Target, a DUF4160 domain-containing protein from Gammaproteobacteria: MAMPEIDALLGLSFCLYFFDNKQHKLPHIHVKYGSYELIIAIETGECLEGYLPNKQRKRAENHILEHREQLMVMWNKAVNGENPGKLGDLC

Starting design, a 91-residue minibinder: MSEEEYEALEARLATLFLDRLRELGFSKETVSEMRSVIDDAHGLEVPPEAMAGIAFAPSAREARRAMRRFRRRVRRHRRARRARGEPLGDQ

A model of the two together, with the target as the first chain:
């Protein structure tokens, strides 16, 4: 399945992978910045795997927690193979 | 080595570094502290190869030694940068 980008922010790319509940059981999102990638738990903002430099990591953590509820809905769609949409598609 | 290849090496070694500490049973607090040291190294442009000692440490004992060496390497690099009169813009 394709790896849809569901949002972008200041060079950060936020991606949800379809059926991505095998590697980590917790709801999680992949955040990419250049060659860096970090997997963050949606509910807590905790780093599960990977590395982002400090400024990008804090920015990603804050953004994820700010939109936690919508991201949880989108994550549930993605693990069931449904299109999660875009975070910016509020209307 | 291209800038993209150098960044990819840094990203990979930082990921391996932190994952190795988790594999060896270091606490979340220790992993978080070392992530902060990696952030400092990134801002100071310490060569990514400096992370190899921890990334490939065969035991917790060797990892502890490598962590002390890495911390010293970062402090040395910071001191040398100050001696050249360069600003520390990573705050």
């Amino acid at each position: 399945m394709a790896m849809p980008e569901i949002d972008a922010l200041l060079g950060l790319s936020f991606c949800l992978y379809f059926f991505d509940n095998k590697q980590h059981k917790l709801p999680h999102i992949h955040v990419k910045y250049g060659s860096y990638e970090l997997i963050i738990a949606i509910e807590t903002g905790e780093c599960l795997e990977g590395y982002l430099p400090n400024k990008q990591r804090k920015r990603a953590e804050n953004h994820i927690l700010e939109h936690r509820e919508q991201l949880m809905v989108m994550w549930n769609k993605a693990v069931n193979g449904e299109n999660p949409g875009k975070l910016g598609d509020l209307c | 080595m291209s800038e993209e290849e150098y960044e990819a090496l840094e990203a990979r070694l930082a990921t391996l570094f932190l994952d190795r500490l988790r594999e060896l049973g270091f606490s979340k607090e220790t992993v978080s502290e070392m992530r902060s040291v990696i952030d400092d190294a990134h801002g100071l442009e310490v060569p990514p190869e400096a992370m190899a000692g921890i990334a490939f440490a065969p035991s917790a004992r060797e990892a502890r030694r490598a962590m002390r060496r890495f911390r010293r390497r970062v402090r040395r690099h910071r001191r040398a940068r100050r001696a050249r009169g360069e600003p520390l813009g990573d705050q």

The site on the target consists of strand residue Y36, its loop neighbour S35, a loop running through C47, E49, G50, Y51 and P53, and helix residues N54 and R57. The binder covers it with helices 1 and 2. All structures and binding outcomes here are computational predictions, and none comes from an assay. Each step mutates the parent sequence, meaning the best design so far, and is compared with it.

## Step 1: L18→V

Predicted binding after L18→V deteriorates sharply. In the parent sequence, L18 on helix 1 rests against target Y51, whereas the variant has no reliable modelled pose. Valine is shorter and branches close to the backbone, so it probably cannot reach the ring as leucine does. L18 stays.

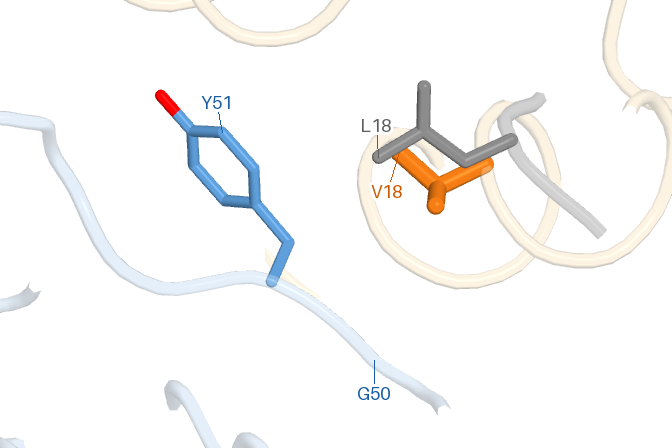
L18→V beside target G50 and Y51, with the old side chain in gray, the new one in orange and target residues in blue. In every panel, a dashed line is a polar contact in that particular model; the discussion ignores those that don't recur across predictions.

## Step 2: I38→F

For I38→F, computed binding falls far below that of the parent sequence. Binder I38 meets target Y51 from helix 2, and with phenylalanine there the complex cannot be placed with confidence. Both side chains are hydrophobic, which suggests that the trouble is the size and shape of the ring. The mutation is dropped.

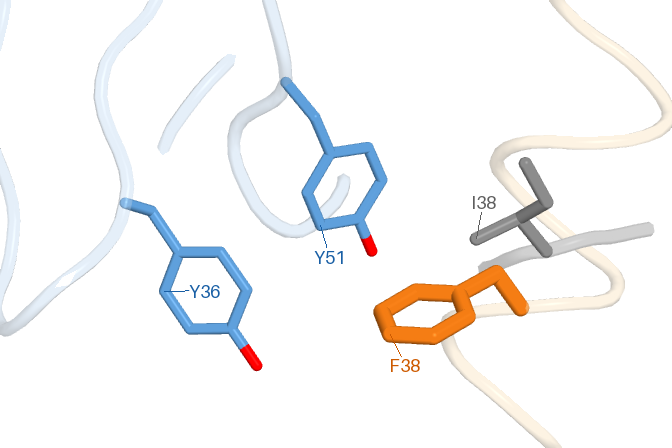
I38→F with target Y36 and Y51.

## Step 3: D39→M

D39→M appears to compromise predicted binding severely. On helix 2, D39 hydrogen-bonds to target Y51 and the backbone of target N54, lies against N54, and forms a salt bridge with target R57. Methionine has no charge and is a poor hydrogen-bond partner, which plausibly explains why no dependable bound arrangement emerges. D39 is retained.

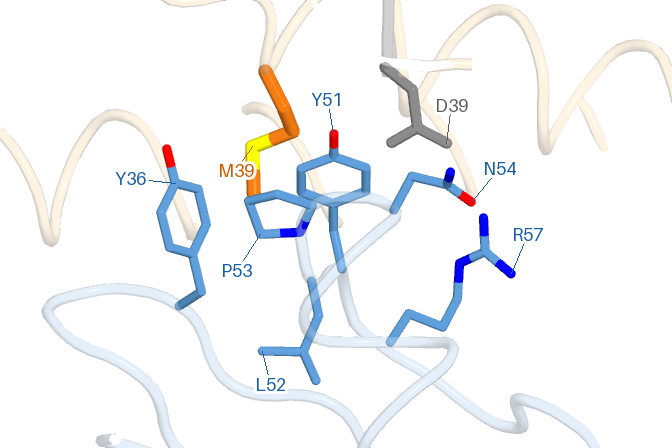
D39→M laid onto the parent's pose, among target Y36, Y51, P53, N54 and R57.

## Step 4: E4→Y + E10→D

Introducing E4→Y + E10→D into helix 1 raises the binder's predicted affinity. Position 4 only grazes target S35, before and after. Binder D10 keeps the hydrogen bond that E10 makes to target Y36 and also packs against that residue, perhaps because the shorter side chain allows a closer fit.

Elsewhere, binder R22 settles against target L48 and E49, and binder H42 gains a hydrogen bond to target Y51, while binder D39 loses its bond to the target N54 backbone. Neither mutation is tested alone, so the gain belongs to the pair. Both enter the parent sequence.

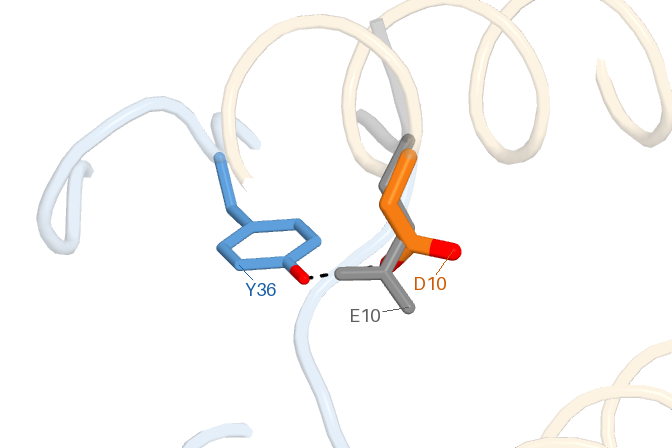
E10→D next to target Y36.

## Step 5: D10→M + D39→M

The D10→M + D39→M variant is predicted to bind far worse. It removes the carboxylates that hydrogen-bond to target Y36 and Y51, respectively, and its position on the target becomes uncertain. D39→M is already damaging alone in step 3 and could account for the loss, so this says little about methionine at binder position 10. Neither mutation is kept.

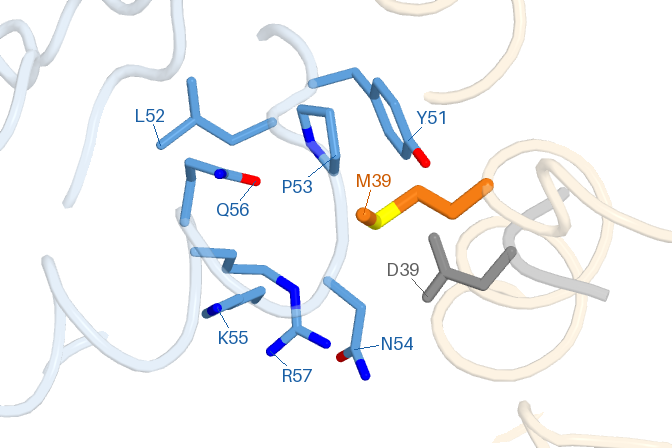
D39→M superposed on the parent's pose, with the target stretch from Y51 to R57.

## Step 6: R22→F + R35→Y

With R22→F + R35→Y in place, the binder is predicted to underperform the parent sequence by a wide margin. In the parent, R22 on helix 1 hydrogen-bonds to the backbone of target L48 and leans on L48 and E49. R35 on helix 2 lies against target Y51 and R57, despite sharing the latter's positive charge.

The variant yields no trustworthy pose. Phenylalanine cannot supply the side-chain hydrogen bond, and tyrosine may fit poorly where a flexible arginine lies, but the two effects cannot be separated. Both arginines remain.

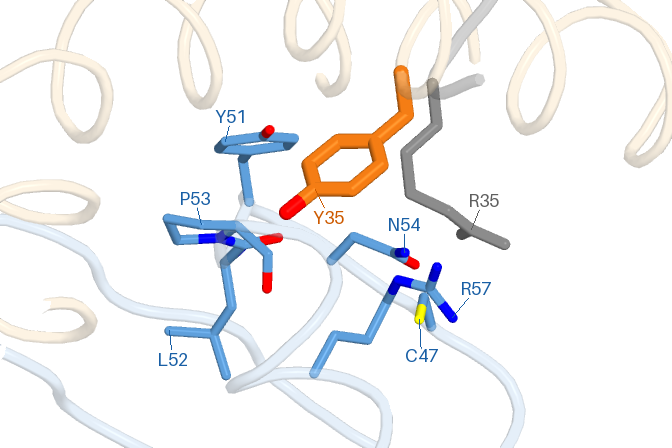
R35→Y laid onto the parent's pose, near target C47, Y51, P53, N54 and R57.

## Step 7: Y4→I + E7→K

Modelled binding after Y4→I + E7→K deteriorates greatly, and the binder has no convincing placement. In the parent sequence, Y4 merely brushes target S35, while E7 hydrogen-bonds to that serine's side chain and backbone and packs against it and target Y36. The charge reversal, which swaps a hydrogen-bond acceptor for a donor, is the likelier cause, though it is not isolated. The pair is discarded.

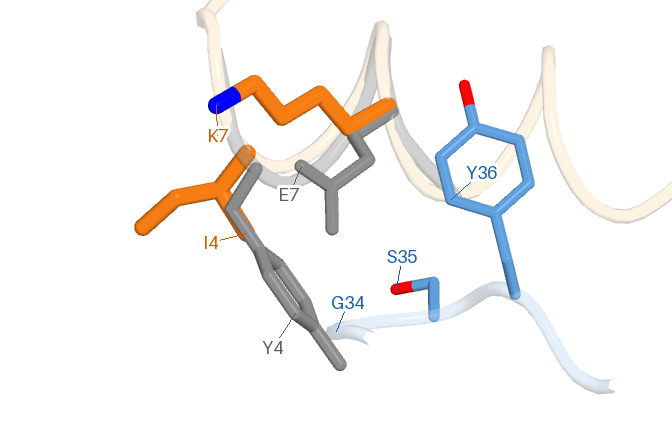
Y4→I + E7→K with target G34, S35 and Y36.

## Step 8: D10→F

For D10→F, predicted binding improves relative to the parent sequence. Binder D10 hydrogen-bonds to and rests on target Y36. F10 gives up that bond but touches both target Y36 and Y51, and burying a ring against these tyrosines plausibly more than repays the loss.

Binder E7 also shifts, leaving target S35 and hydrogen-bonding to target Y36. Binder H42 gains a hydrogen bond to the same tyrosine, and binder R35 picks up contact with target C47. F10 is carried forward.

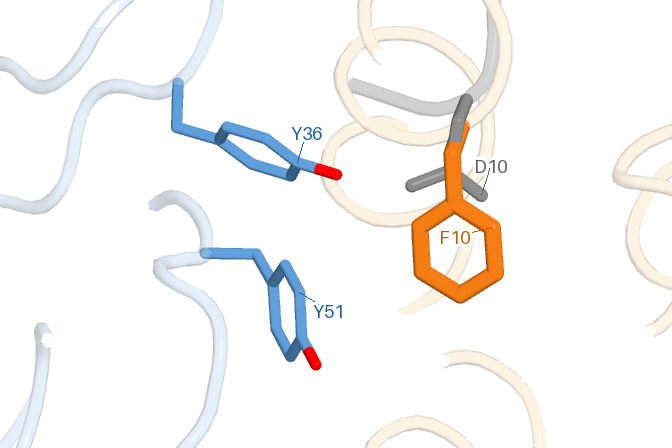
D10→F with target Y36 and Y51.

## Step 9: A14→L

A14→L appears to weaken computed binding drastically. A14 on helix 1 sits against target Y51 with only a methyl group, and the leucine variant cannot be positioned reliably. The helix probably passes too close to the tyrosine to admit a bulky side chain. A14 stays.

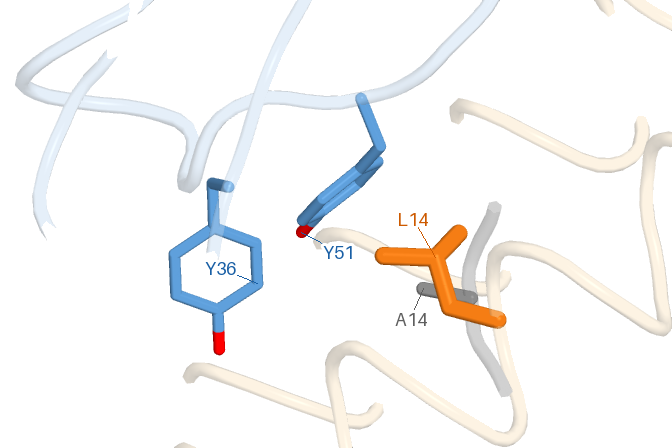
A14→L beside target Y36 and Y51.

## Step 10: E7→T + R35→I

Introducing E7→T + R35→I greatly lowers predicted affinity. Binder T7 still touches target Y36 but lacks the hydrogen bond that E7 makes to it. Binder R35 lies along target C47, Y51 and R57, whereas I35 only skims R57.

Relief of the like-charge pairing with target R57 does not appear to compensate, nor does new packing of binder D19 against target E49. Either shortened side chain could be responsible, and neither is kept.

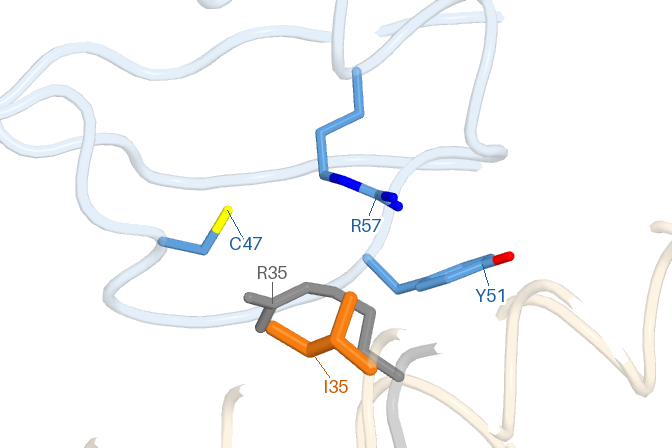
R35→I with target C47, Y51 and R57.

## Step 11: R73→D + H77→A

The R73→D + H77→A variant is expected to bind about as well as the parent sequence. Both positions lie on helix 4 and make no lasting contact with the target before or after mutation, which is probably why even a charge reversal has little effect. The parent sequence is unchanged.

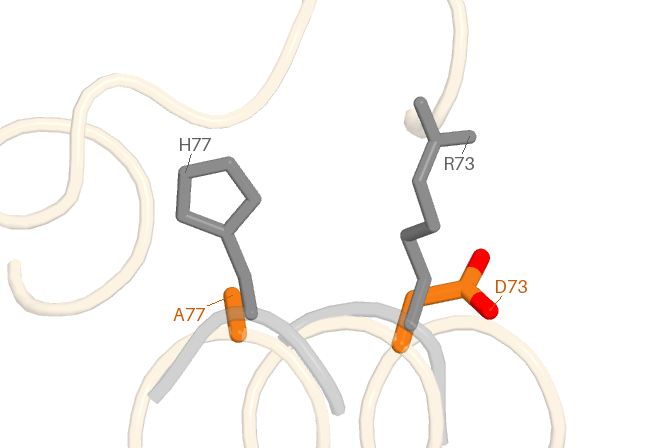
R73→D + H77→A, with no target residue near enough to be drawn.

## Step 12: F10→Y + R22→A

With F10→Y + R22→A in place, the binder falls far short of the parent sequence in predicted binding. Binder Y10 preserves the ring contacts with target Y36 and Y51. Binder A22, however, loses the arginine's hydrogen bond to the target L48 backbone and makes no persistent contact. Binder D39 regains its bond to the target N54 backbone.

Losing the arginine's hold on the loop is the more visible explanation, but a cost for burying the new hydroxyl cannot be excluded. F10 and R22 are retained.

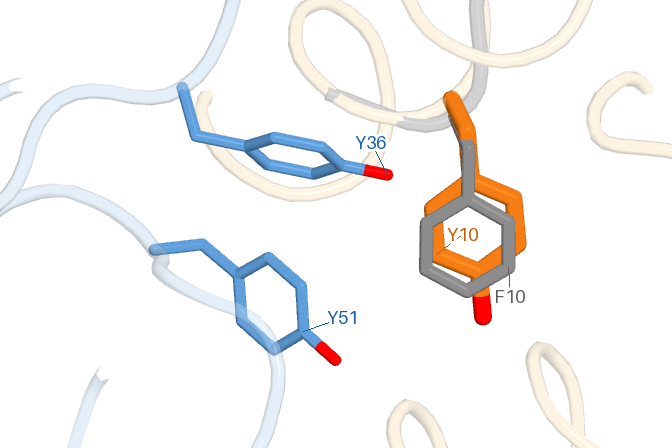
F10→Y next to target Y36 and Y51.

## Step 13: A11→S

Predicted binding after A11→S remains comparable. Either residue at this helix 1 position nestles against target S35 and Y36, and serine adds a hydrogen bond to the S35 backbone. That bond may only repay the cost of stripping water from the hydroxyl. The parent sequence keeps A11.

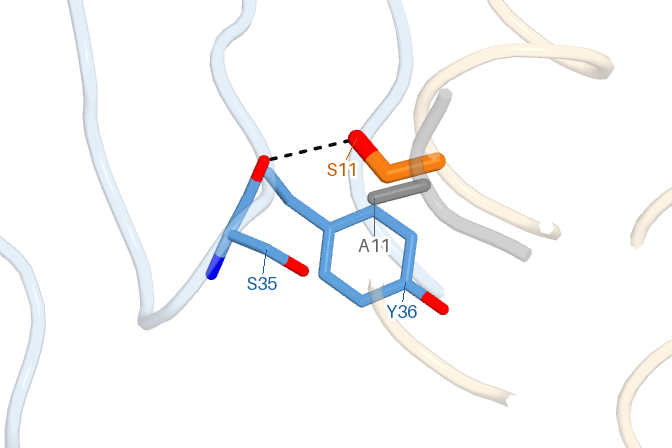
A11→S with target S35 and Y36.

## Step 14: T15→I

For T15→I, modelled binding persists essentially unchanged. Threonine and isoleucine both rest on target G50 from helix 1. They share a branched shape, and the extra hydrophobic bulk finds no new partner, which may explain the tie. T15 stays.

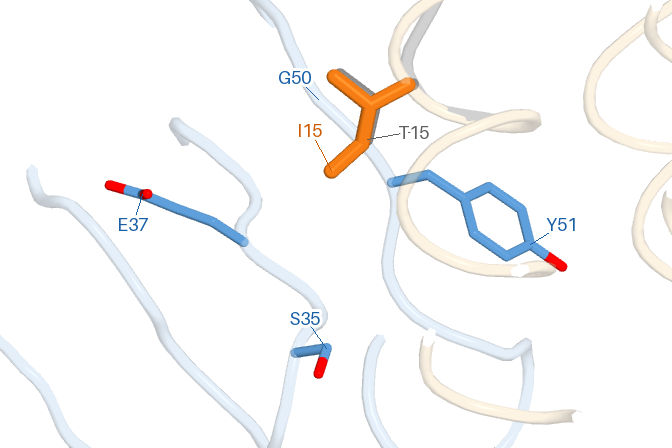
T15→I among target S35, E37, G50 and Y51.

## Step 15: D19→R

D19→R appears to boost predicted binding. D19 on helix 1 hydrogen-bonds to the backbone of target G50 but holds a negative charge close to target E49. R19 gives up the backbone bond and forms a salt bridge with that glutamate, so the gain probably comes from turning repulsion into attraction. Nearby, binder R22 gains a hydrogen bond to the target C47 backbone. R19 joins the parent sequence.

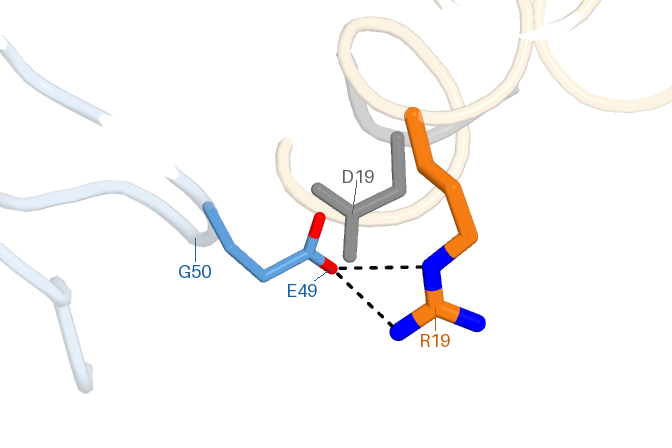
D19→R with target E49 and G50.

## Step 16: F10→L

Introducing F10→L lowers predicted affinity steeply. Binder F10 spans target Y36 and Y51, while L10 reaches only Y36. Binder D39 recovers its hydrogen bond to the target N54 backbone without making up the difference. Together with step 8, this suggests that reaching both tyrosines matters more than hydrophobicity alone. F10 stays.

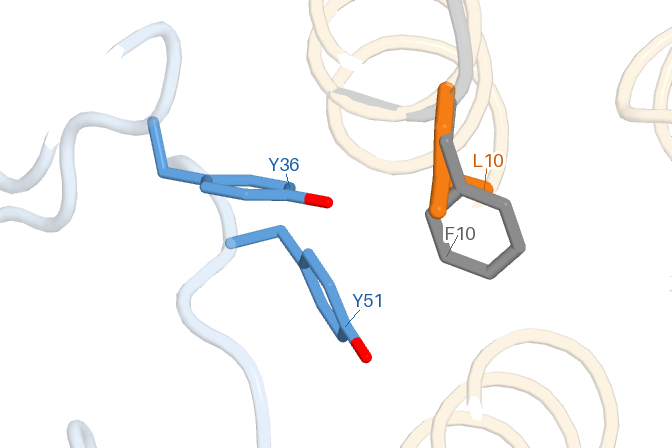
F10→L beside target Y36 and Y51.

## The resulting design

The best design of the series is the step 15 variant, which differs from the start by E4→Y + E10→F + D19→R. It is predicted to bind far better than the start, with a confidently modelled interface.

Final sequence: MSEYEYEALFARLATLFLRRLRELGFSKETVSEMRSVIDDAHGLEVPPEAMAGIAFAPSAREARRAMRRFRRRVRRHRRARRARGEPLGDQ

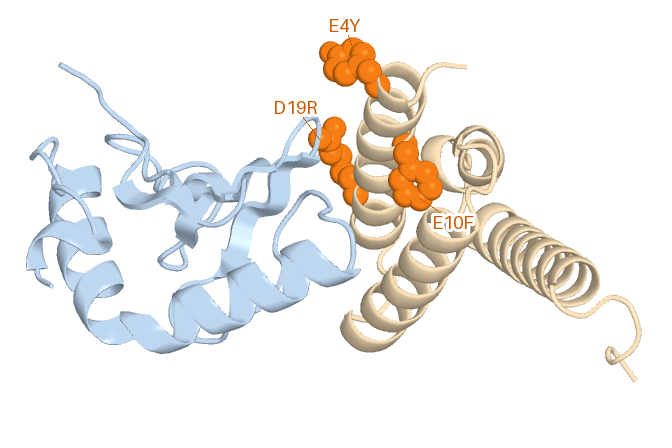
The whole final complex, with the target in pale blue, the binder in pale orange and the side chains that differ from the start as orange spheres.

## What this target wants

The predictions favor a binder that fits closely around target Y36 and Y51. On the binder, that means phenylalanine at position 10 to span both rings, a small residue at 14, and the aliphatic shapes of L18 and I38 against target Y51. Binder position 11 tolerates alanine or serine, and 15 tolerates threonine or isoleucine. Position 4 is peripheral, with no benefit shown on its own, and 73 and 77 lie outside the interface.

Around this core, the predictions favor complementary polar groups. Binder E7 and H42 hydrogen-bond to target Y36, and binder D39 engages target Y51 and R57. Along the target loop, binder R19 pairs with E49, binder R22 holds the backbone, and the long binder R35 covers C47 and Y51. Binder K28 also forms a salt bridge with target E46 in the final model. K28 and H42 are never mutated, and the evidence for E7, R22 and R35 comes only from paired mutations.

The predictions argue against added bulk at binder positions 14 and 38, a shorter side chain at 18, leucine in place of the ring at 10, a hydrophobic replacement for D39, and an acid facing target E49.